# Reshaping a minibinder against YbaZ

Our target was YbaZ, a DNA base-flipping protein from Gammaproteobacteria.

Target sequence: MYLVLAQVPPGQVVSYGQLAELAGLGRAARWVGRTLSQLPVDTRLPWHRVLGAGGRISLPADSPGGREQRARLREEGVLLHNDRVDIRRHGWLTAK

Starting minibinder: SKKIEKAFERFLKSMREPLDGFLEGELTEKEFINFFKFIMALYKSELKRVIEEEKKKKKKKKQQ

Computed backbone of the complex, before any changes:
């Protein structure tokens, strides 16, 4: 399987846990978030489409990364409510 | 180039804790190899982008 993160389409999201499950990381899953946070700011990878459990955006809204993530999601038509994305509506792997 | 070196250093940094976890017995061999594959794919994508951008910068500078 090629890099799953690169395949998440605009307007859809996945969780850190879903990425870890697809990659078969087991207990290594705990390092996924840190790994993604270490990507350079000019990455073409869609890091902004990766969320915490329940669709939570963990980056603070008053941080540069948090602002950018929210802006990119909104530009893609993703609805945000109280720093959460409705995974049933926007989830790549949970949308039917 | 300096950007390529930084991309490689980020790769190494991302592997330190999983490597320690494997050596200390916290990860199975399968879990460690799968994380290594995950990180490799991630930084392969980034390294390819950086190399492409450096080619673009050299072309732009030569045209000036």
């Amino acid at each position: 399987m090629y890099l799953v993160l690169a395949q998440v389409p605009p307007g859809q999201v996945v969780s850190y846990g879903q990425l870890a499950e697809l990659a078969g990381l087991g207990r290594a899953a705990r390092w996924v978030g840190r790994t993604l946070s270490q990507l350079p700011v000019d990455t073409r990878l869609p890091w902004h489409r990766v969320l915490g459990a329940g669709g939570r955006i963990s980056l603070p809204a008053d941080s540069p990364g948090g602002r950018e993530q929210r802006a990119r999601l909104r530009e893609e038509g993703v609805l945000l409510h109280n720093d959460r994305v409705d995974i049933r509506r926007h989830g790549w792997l949970t949308a039917k | 180039s300096k950007k390529i070196e930084k991309a490689f250093e980020r790769f190494l940094k991302s592997m330190r804790e999983p490597l320690d976890g494997f050596l200390e017995g916290e990860l199975t061999e399968k879990e460690f190899i799968n994380f290594f594959k995950f990180i490799m794919a991630l930084y392969k994508s980034e390294l390819k982008r950086v190399i492409e951008e450096e080619k673009k910068k050299k072309k732009k500078k030569k045209q000036q």

Every structure here was predicted, and every verdict on binding was computed from those models rather than measured.

## The binder's loop and the helices on either side

We began with L27Y, in the loop between the binder's helices, where Leu27 rested against the target's Arg27, Ala28 and Trp31. Predicted affinity rose, and this variant became the baseline, the design on which further replacements were made. The tyrosine stayed against Arg27 and Ala28 but left Trp31, while the binder's Glu17 and Glu31 lost hydrogen bonds. An aromatic ring may suit this surface, though the contacts did not explain the gain.

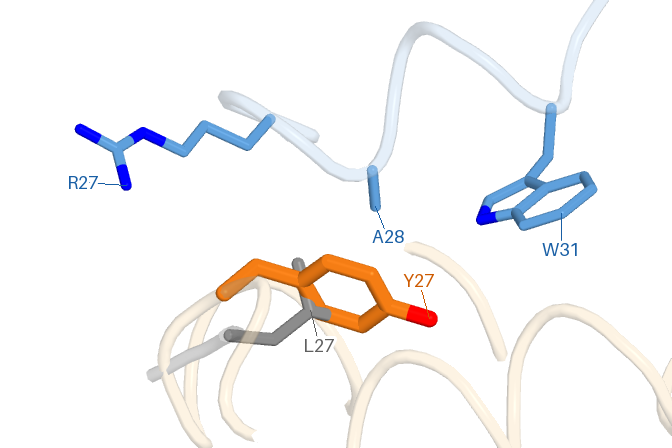
L27Y, with the old side chain in gray, the new one in orange, and target Arg27, Ala28 and Trp31 in blue. Only one of the repeated predictions is pictured each time, with dashes for its possible hydrogen bonds; the text goes by what most predictions agree on, which may be fewer bonds.

Next came K3R, early in the first helix, where the lysine formed a salt bridge with target Asp42. The ranking was essentially unchanged, so the baseline stayed. Arginine made the same bridge, suggesting that either positive side chain could serve.

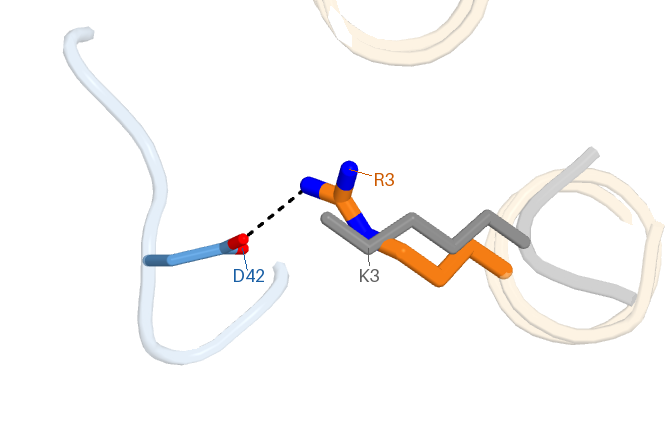
K3R beside target Asp42.

In the second helix, L42I and Y43I came together. Binder Leu42 had touched the target's Leu3 and Leu36, while Tyr43 only grazed target Gln38 and Leu39. The pair ranked lower and was dropped. Ile42 reached only Leu3, and Ile43 had no lasting contact. Isoleucine branches nearer the backbone and may have fitted less well, but we could not separate the replacements.

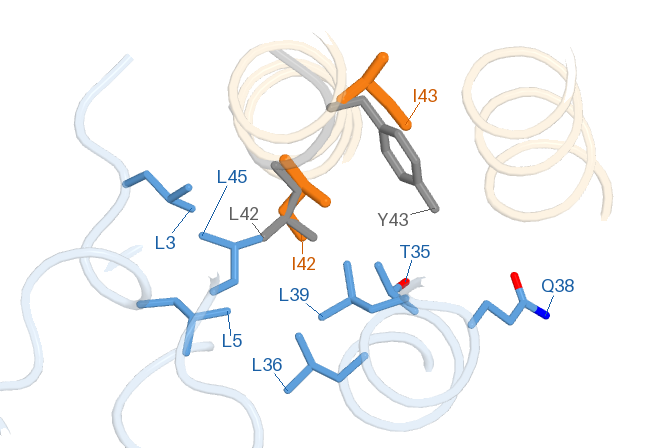
L42I and Y43I among target residues including Leu3, Leu36, Gln38 and Leu39.

E31I and K37E changed charges along that same helix. Glu31 had lain against target Leu25 and Gly26, and Lys37 had brushed target Met1. Predicted affinity fell sharply. The binder could no longer be placed reliably, which left no contacts to interpret and either replacement as a possible cause.

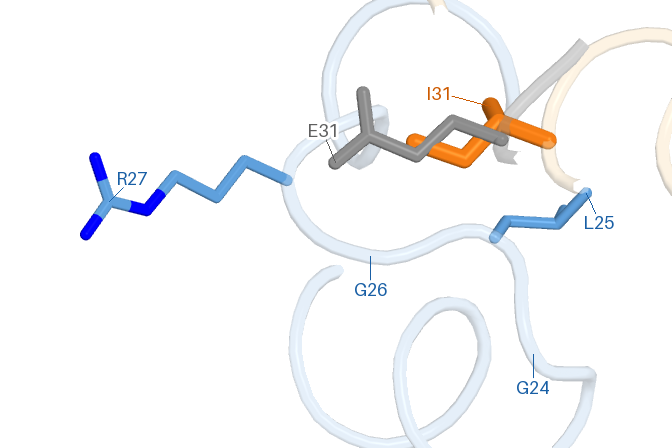
E31I near the target stretch from Gly24 to Arg27.

Back in the first helix, K13I replaced a lysine that just reached target Gln38. This variant ranked lower. Isoleucine made no consistent contact, although binder Glu31 regained its hydrogen bond to the backbone of target Arg27. Perhaps a long, flexible, charged side chain suited this polar edge better than a short hydrophobic one.

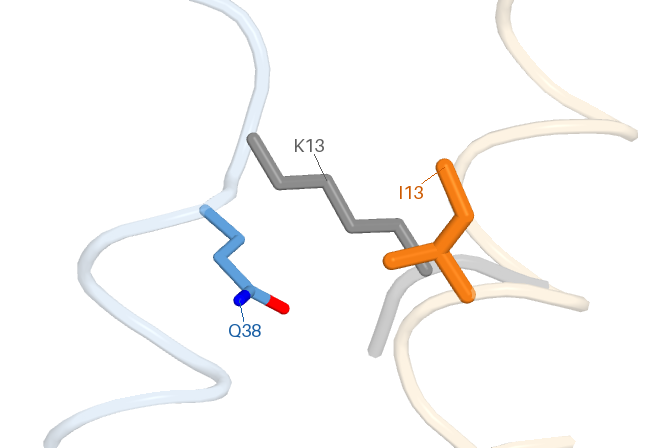
K13I beside target Gln38.

## Around the target's Trp31 and Arg27

P18A removed a proline that sat within the binder's first helix and leaned on target Trp31. The replacement was predicted to stabilize the complex, and it joined Tyr27 in the baseline. Alanine itself had no persistent partner, but other contacts shifted. Binder Arg10 gained a hydrogen bond to the backbone of target Leu39, binder Glu17 traded target Trp31 for a hydrogen bond to Gln38, and binder Glu26 settled against Trp31. Proline lacks the backbone hydrogen that a helix normally uses, so removing it plausibly let the helix sit better.

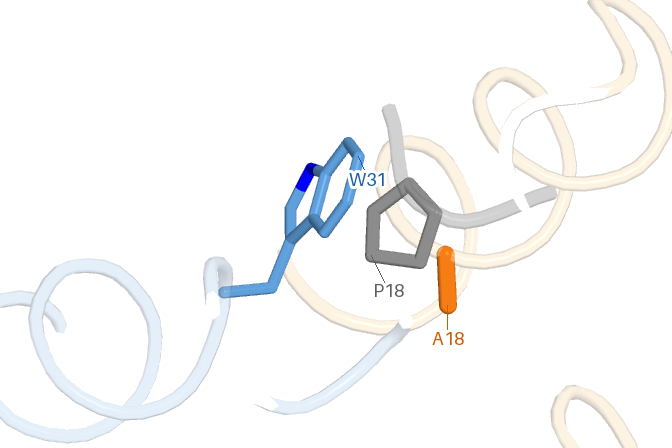
P18A beside target Trp31.

On this baseline, S14T was paired with E31Q. Ser14, in the first helix, had hydrogen-bonded to target Gln38. Glu31 had lain along target Leu25, Gly26 and Arg27, bonding to the backbone of that arginine. The variant ranked far lower, and the model gave no trustworthy arrangement of the complex. Both replacements were chemically modest, and this pair alone could not tell us which mattered.

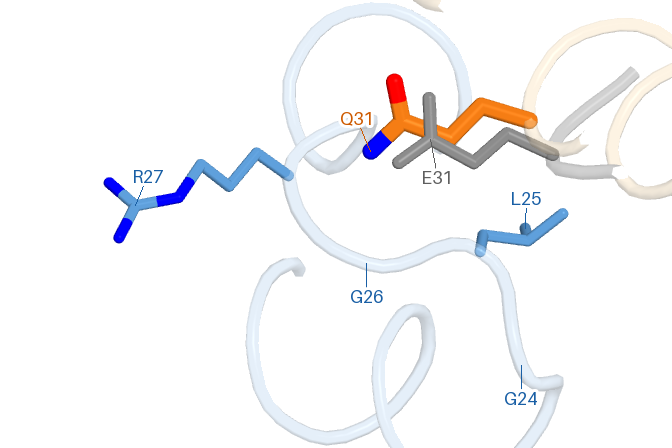
E31Q with target Gly24, Leu25, Gly26 and Arg27.

Then we had E31Q by itself, turning the acid that faced target Leu25 through Arg27 into a neutral amide. It was predicted to destabilize the complex greatly. Gln31 held on to Leu25 only, the backbone hydrogen bond disappeared, and binder Tyr27 came away from target Arg27. Glutamine is nearly the same size as glutamate, so charge was the likely difference. Arg27 began a target helix, and both an arginine and the exposed backbone NH groups at a helix start tend to welcome a carboxylate.

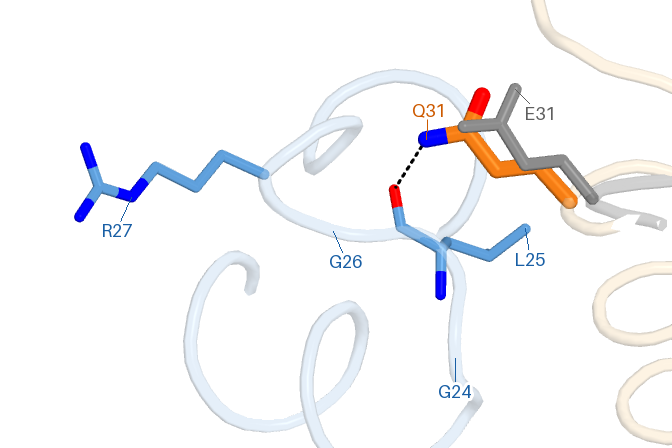
E31Q facing target Gly24 through Arg27.

Y27L put the original leucine back in the loop, where tyrosine by now touched target Arg27, Ala28 and Trp31. Predicted affinity fell steeply. Leucine kept Ala28 and Trp31 but missed Arg27, and a new salt bridge from binder Glu31 to that arginine did not make up the loss. The broad ring probably covered this patch better.

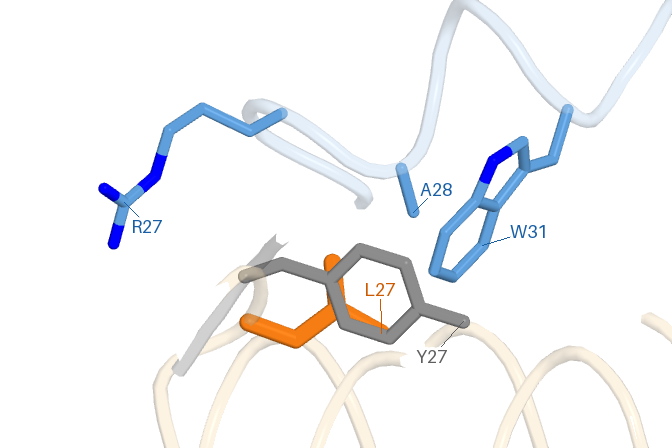
Y27L against target Arg27, Ala28 and Trp31.

## From the target's Asp42 loop back to its Trp31 patch

K3R returned, now with S45V in the second helix. Lys3 had paired with target Asp42, and Ser45 had only skimmed target Leu3 and Leu45. This variant ranked higher, and both replacements entered the baseline. Arg3 kept the salt bridge, Val45 nestled against target Leu45, and binder Arg10 gained contact with target Leu39. Since K3R had been neutral earlier, the new hydrophobic contact was the likelier cause, though S45V was never tried alone.

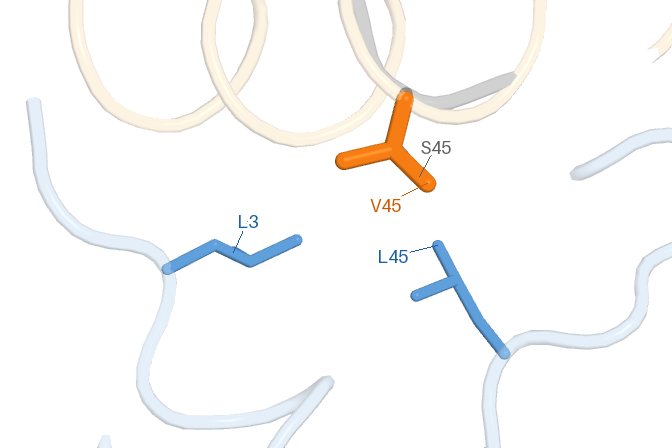
S45V with target Leu3 and Leu45.

Y27L was then repeated on the updated baseline, again removing the ring from target Arg27, Ala28 and Trp31. It ranked far lower. This time leucine touched the same residues, although binder Glu31 lost target Leu25, as it had in the previous reversal. The partners of position 27 therefore did not explain the result. Tyrosine may have fitted them more closely or helped to position Glu31.

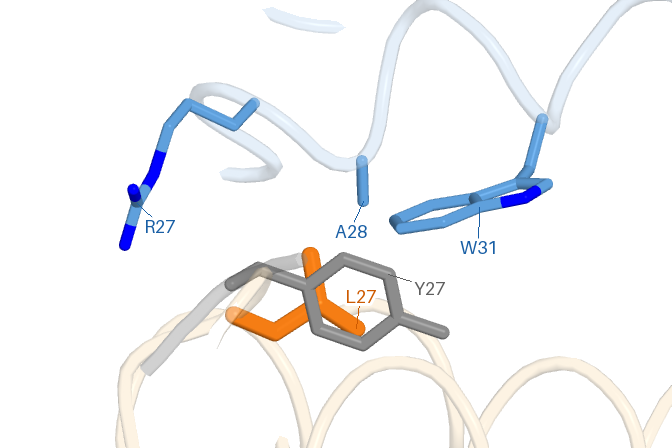
Y27L beside the target's Arg27, Ala28 and Trp31.

The next variant combined E31Q with F35L, a helical turn apart. Glu31 had run alongside target Leu25 through Arg27, and Phe35 had pressed against target Leu25, Ala28 and Trp31. Together they were predicted to destabilize the complex severely, and no dependable binding geometry emerged. E31Q had been very costly alone, so we learned little about leucine at position 35.

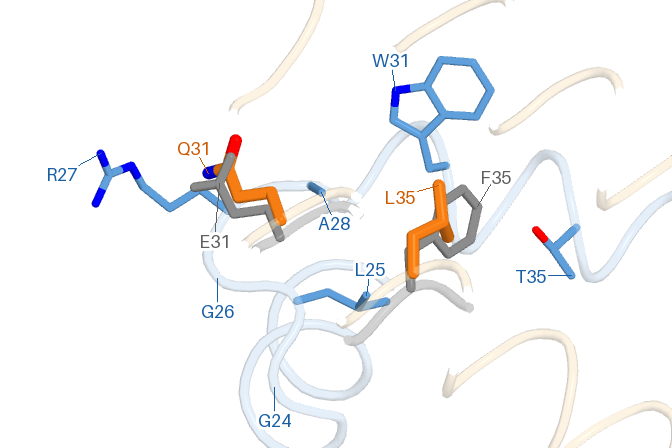
E31Q and F35L with target residues including Leu25, Arg27, Ala28 and Trp31.

## The target's Gln38 and the nearby hydrophobic surface

S14Q was also tried with E31Q, replacing the serine bonded to target Gln38 and the glutamate bonded to the backbone of target Arg27. Predicted affinity fell. Gln31 had no stable contact, but the longer Gln14 hydrogen-bonded to both Gln38 and the backbone of target Thr35, and binder Phe38 gained target Leu3, Leu25 and Trp31. These additions may have softened the loss relative to E31Q alone, although the baselines differed.

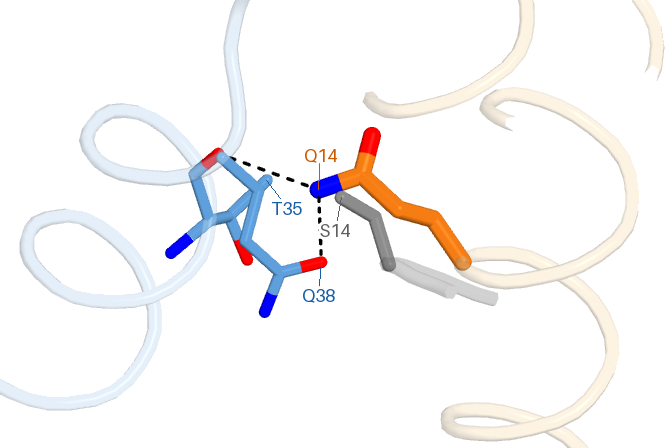
S14Q with target Thr35 and Gln38.

L42W placed a tryptophan in the second helix, where leucine had met target Leu3 and Leu36. The variant ranked far lower, and the binder's position became too uncertain to read. The bulky ring probably did not fit. Together with the earlier pair containing isoleucine, this suggested that shape mattered here as well as hydrophobicity.

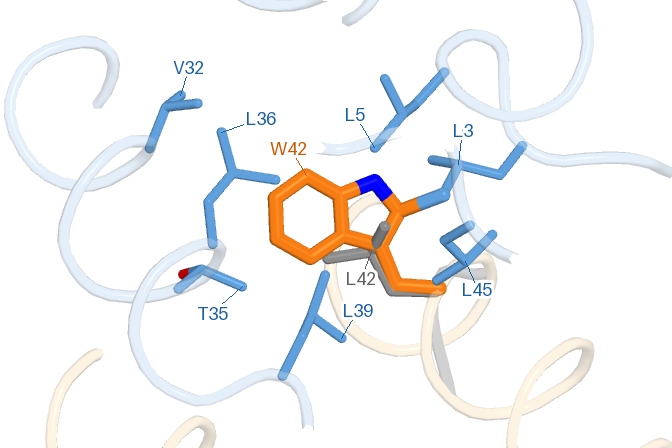
L42W among target residues including Leu3, Val32, Leu36 and Leu39.

F35H exchanged one ring for another at the binder position touching target Leu25, Ala28 and Trp31. It was predicted to destabilize the complex. Histidine retained Ala28 and Trp31 but lost Leu25. Being smaller and more polar, it was presumably a poorer match for this nonpolar patch.

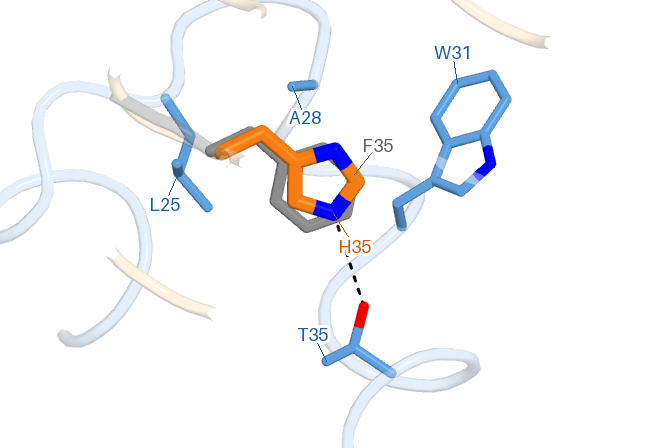
F35H with target Leu25, Ala28, Trp31 and Thr35.

## The target's amino terminus and the Arg27 region

K37W replaced the second-helix lysine that by then rested on target Met1. Predicted affinity held about level, and the baseline kept its lysine. Tryptophan also lay against Met1 and found no further partner, so its extra surface apparently added little.

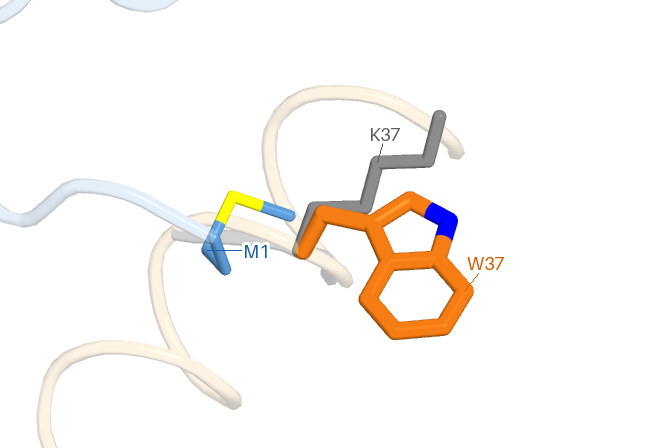
K37W beside target Met1.

Another variant joined E31Q to L47F. Glu31 had contacted target Leu25 through Arg27, whereas Leu47, farther along the second helix, had no regular partner on the target. It ranked much lower. Phe47 found no partner either, Gln31 kept only Leu25, and binder Tyr27 lost target Arg27. This echoed E31Q alone, so the missing carboxylate was probably enough to account for the result.

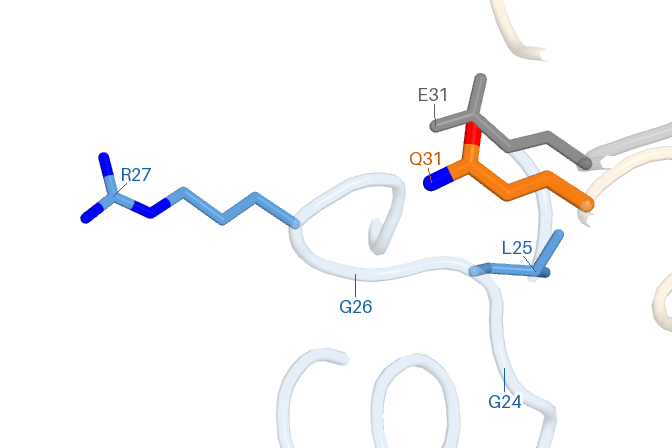
E31Q alongside target Gly24, Leu25, Gly26 and Arg27.

S14Q then came with Y27L, changing the serine that bonded to target Gln38 and the tyrosine covering target Arg27, Ala28 and Trp31. Predicted affinity fell a long way. Gln14 hydrogen-bonded to target Thr35 and Gln38, but Leu27 touched only Trp31, and binder Arg10 lost target Leu39. Given the earlier reversals, losing tyrosine was the likely cause, and the added hydrogen bonding did not rescue the variant.

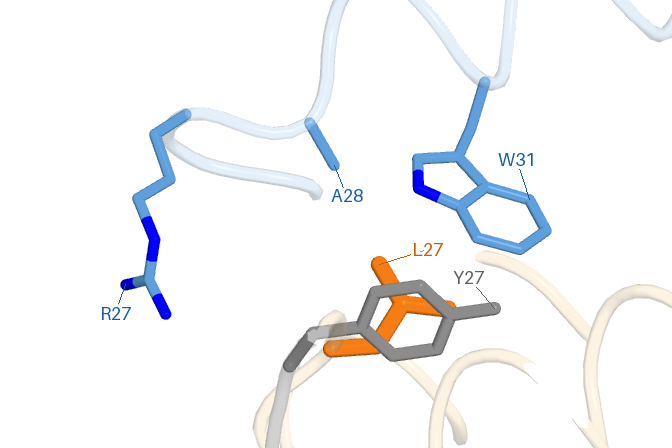
Y27L with target Arg27, Ala28 and Trp31.

## The whole interface

The best design carried K3R, P18A, L27Y and S45V. It ranked far higher than the start, and its interface was predicted with confidence.

Final sequence: SKRIEKAFERFLKSMREALDGFLEGEYTEKEFINFFKFIMALYKVELKRVIEEEKKKKKKKKQQ

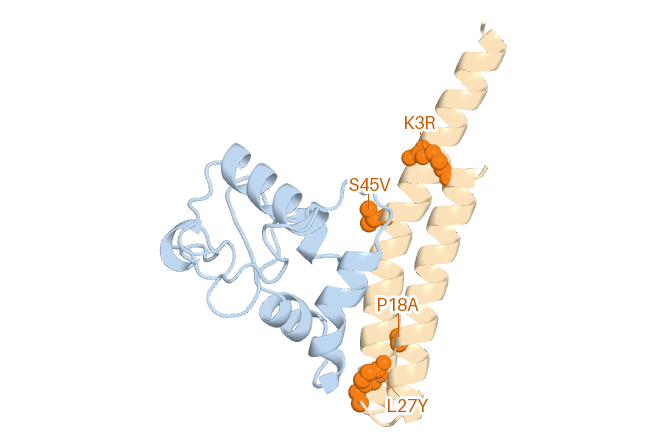
The final complex, with the target in pale blue, the binder in pale orange and the side chains that differ from the start as orange spheres.

So what did YbaZ want from a binder? The predictions most clearly favored tyrosine at binder position 27, over the target's Arg27, Ala28 and Trp31, and glutamate at position 31, beside the backbone of target Arg27. Along the binder's second helix they favored well-fitted hydrophobic side chains: phenylalanine at 35, leucine at 42 and probably valine at 45.

In the first helix, they preferred alanine to proline at 18 and lysine to isoleucine at 13, while either lysine or arginine at 3 paired with target Asp42. The binder's Arg10, Glu46 and Arg49 supplied polar contacts along the target's Gln38 to Thr43, though their importance was never tested.

The predictions argued against neutralizing Glu31, returning position 27 to leucine, putting histidine at 35 or crowding position 42 with tryptophan. Where Tyr27 or Glu31 was given up, new contacts elsewhere never restored the predicted affinity.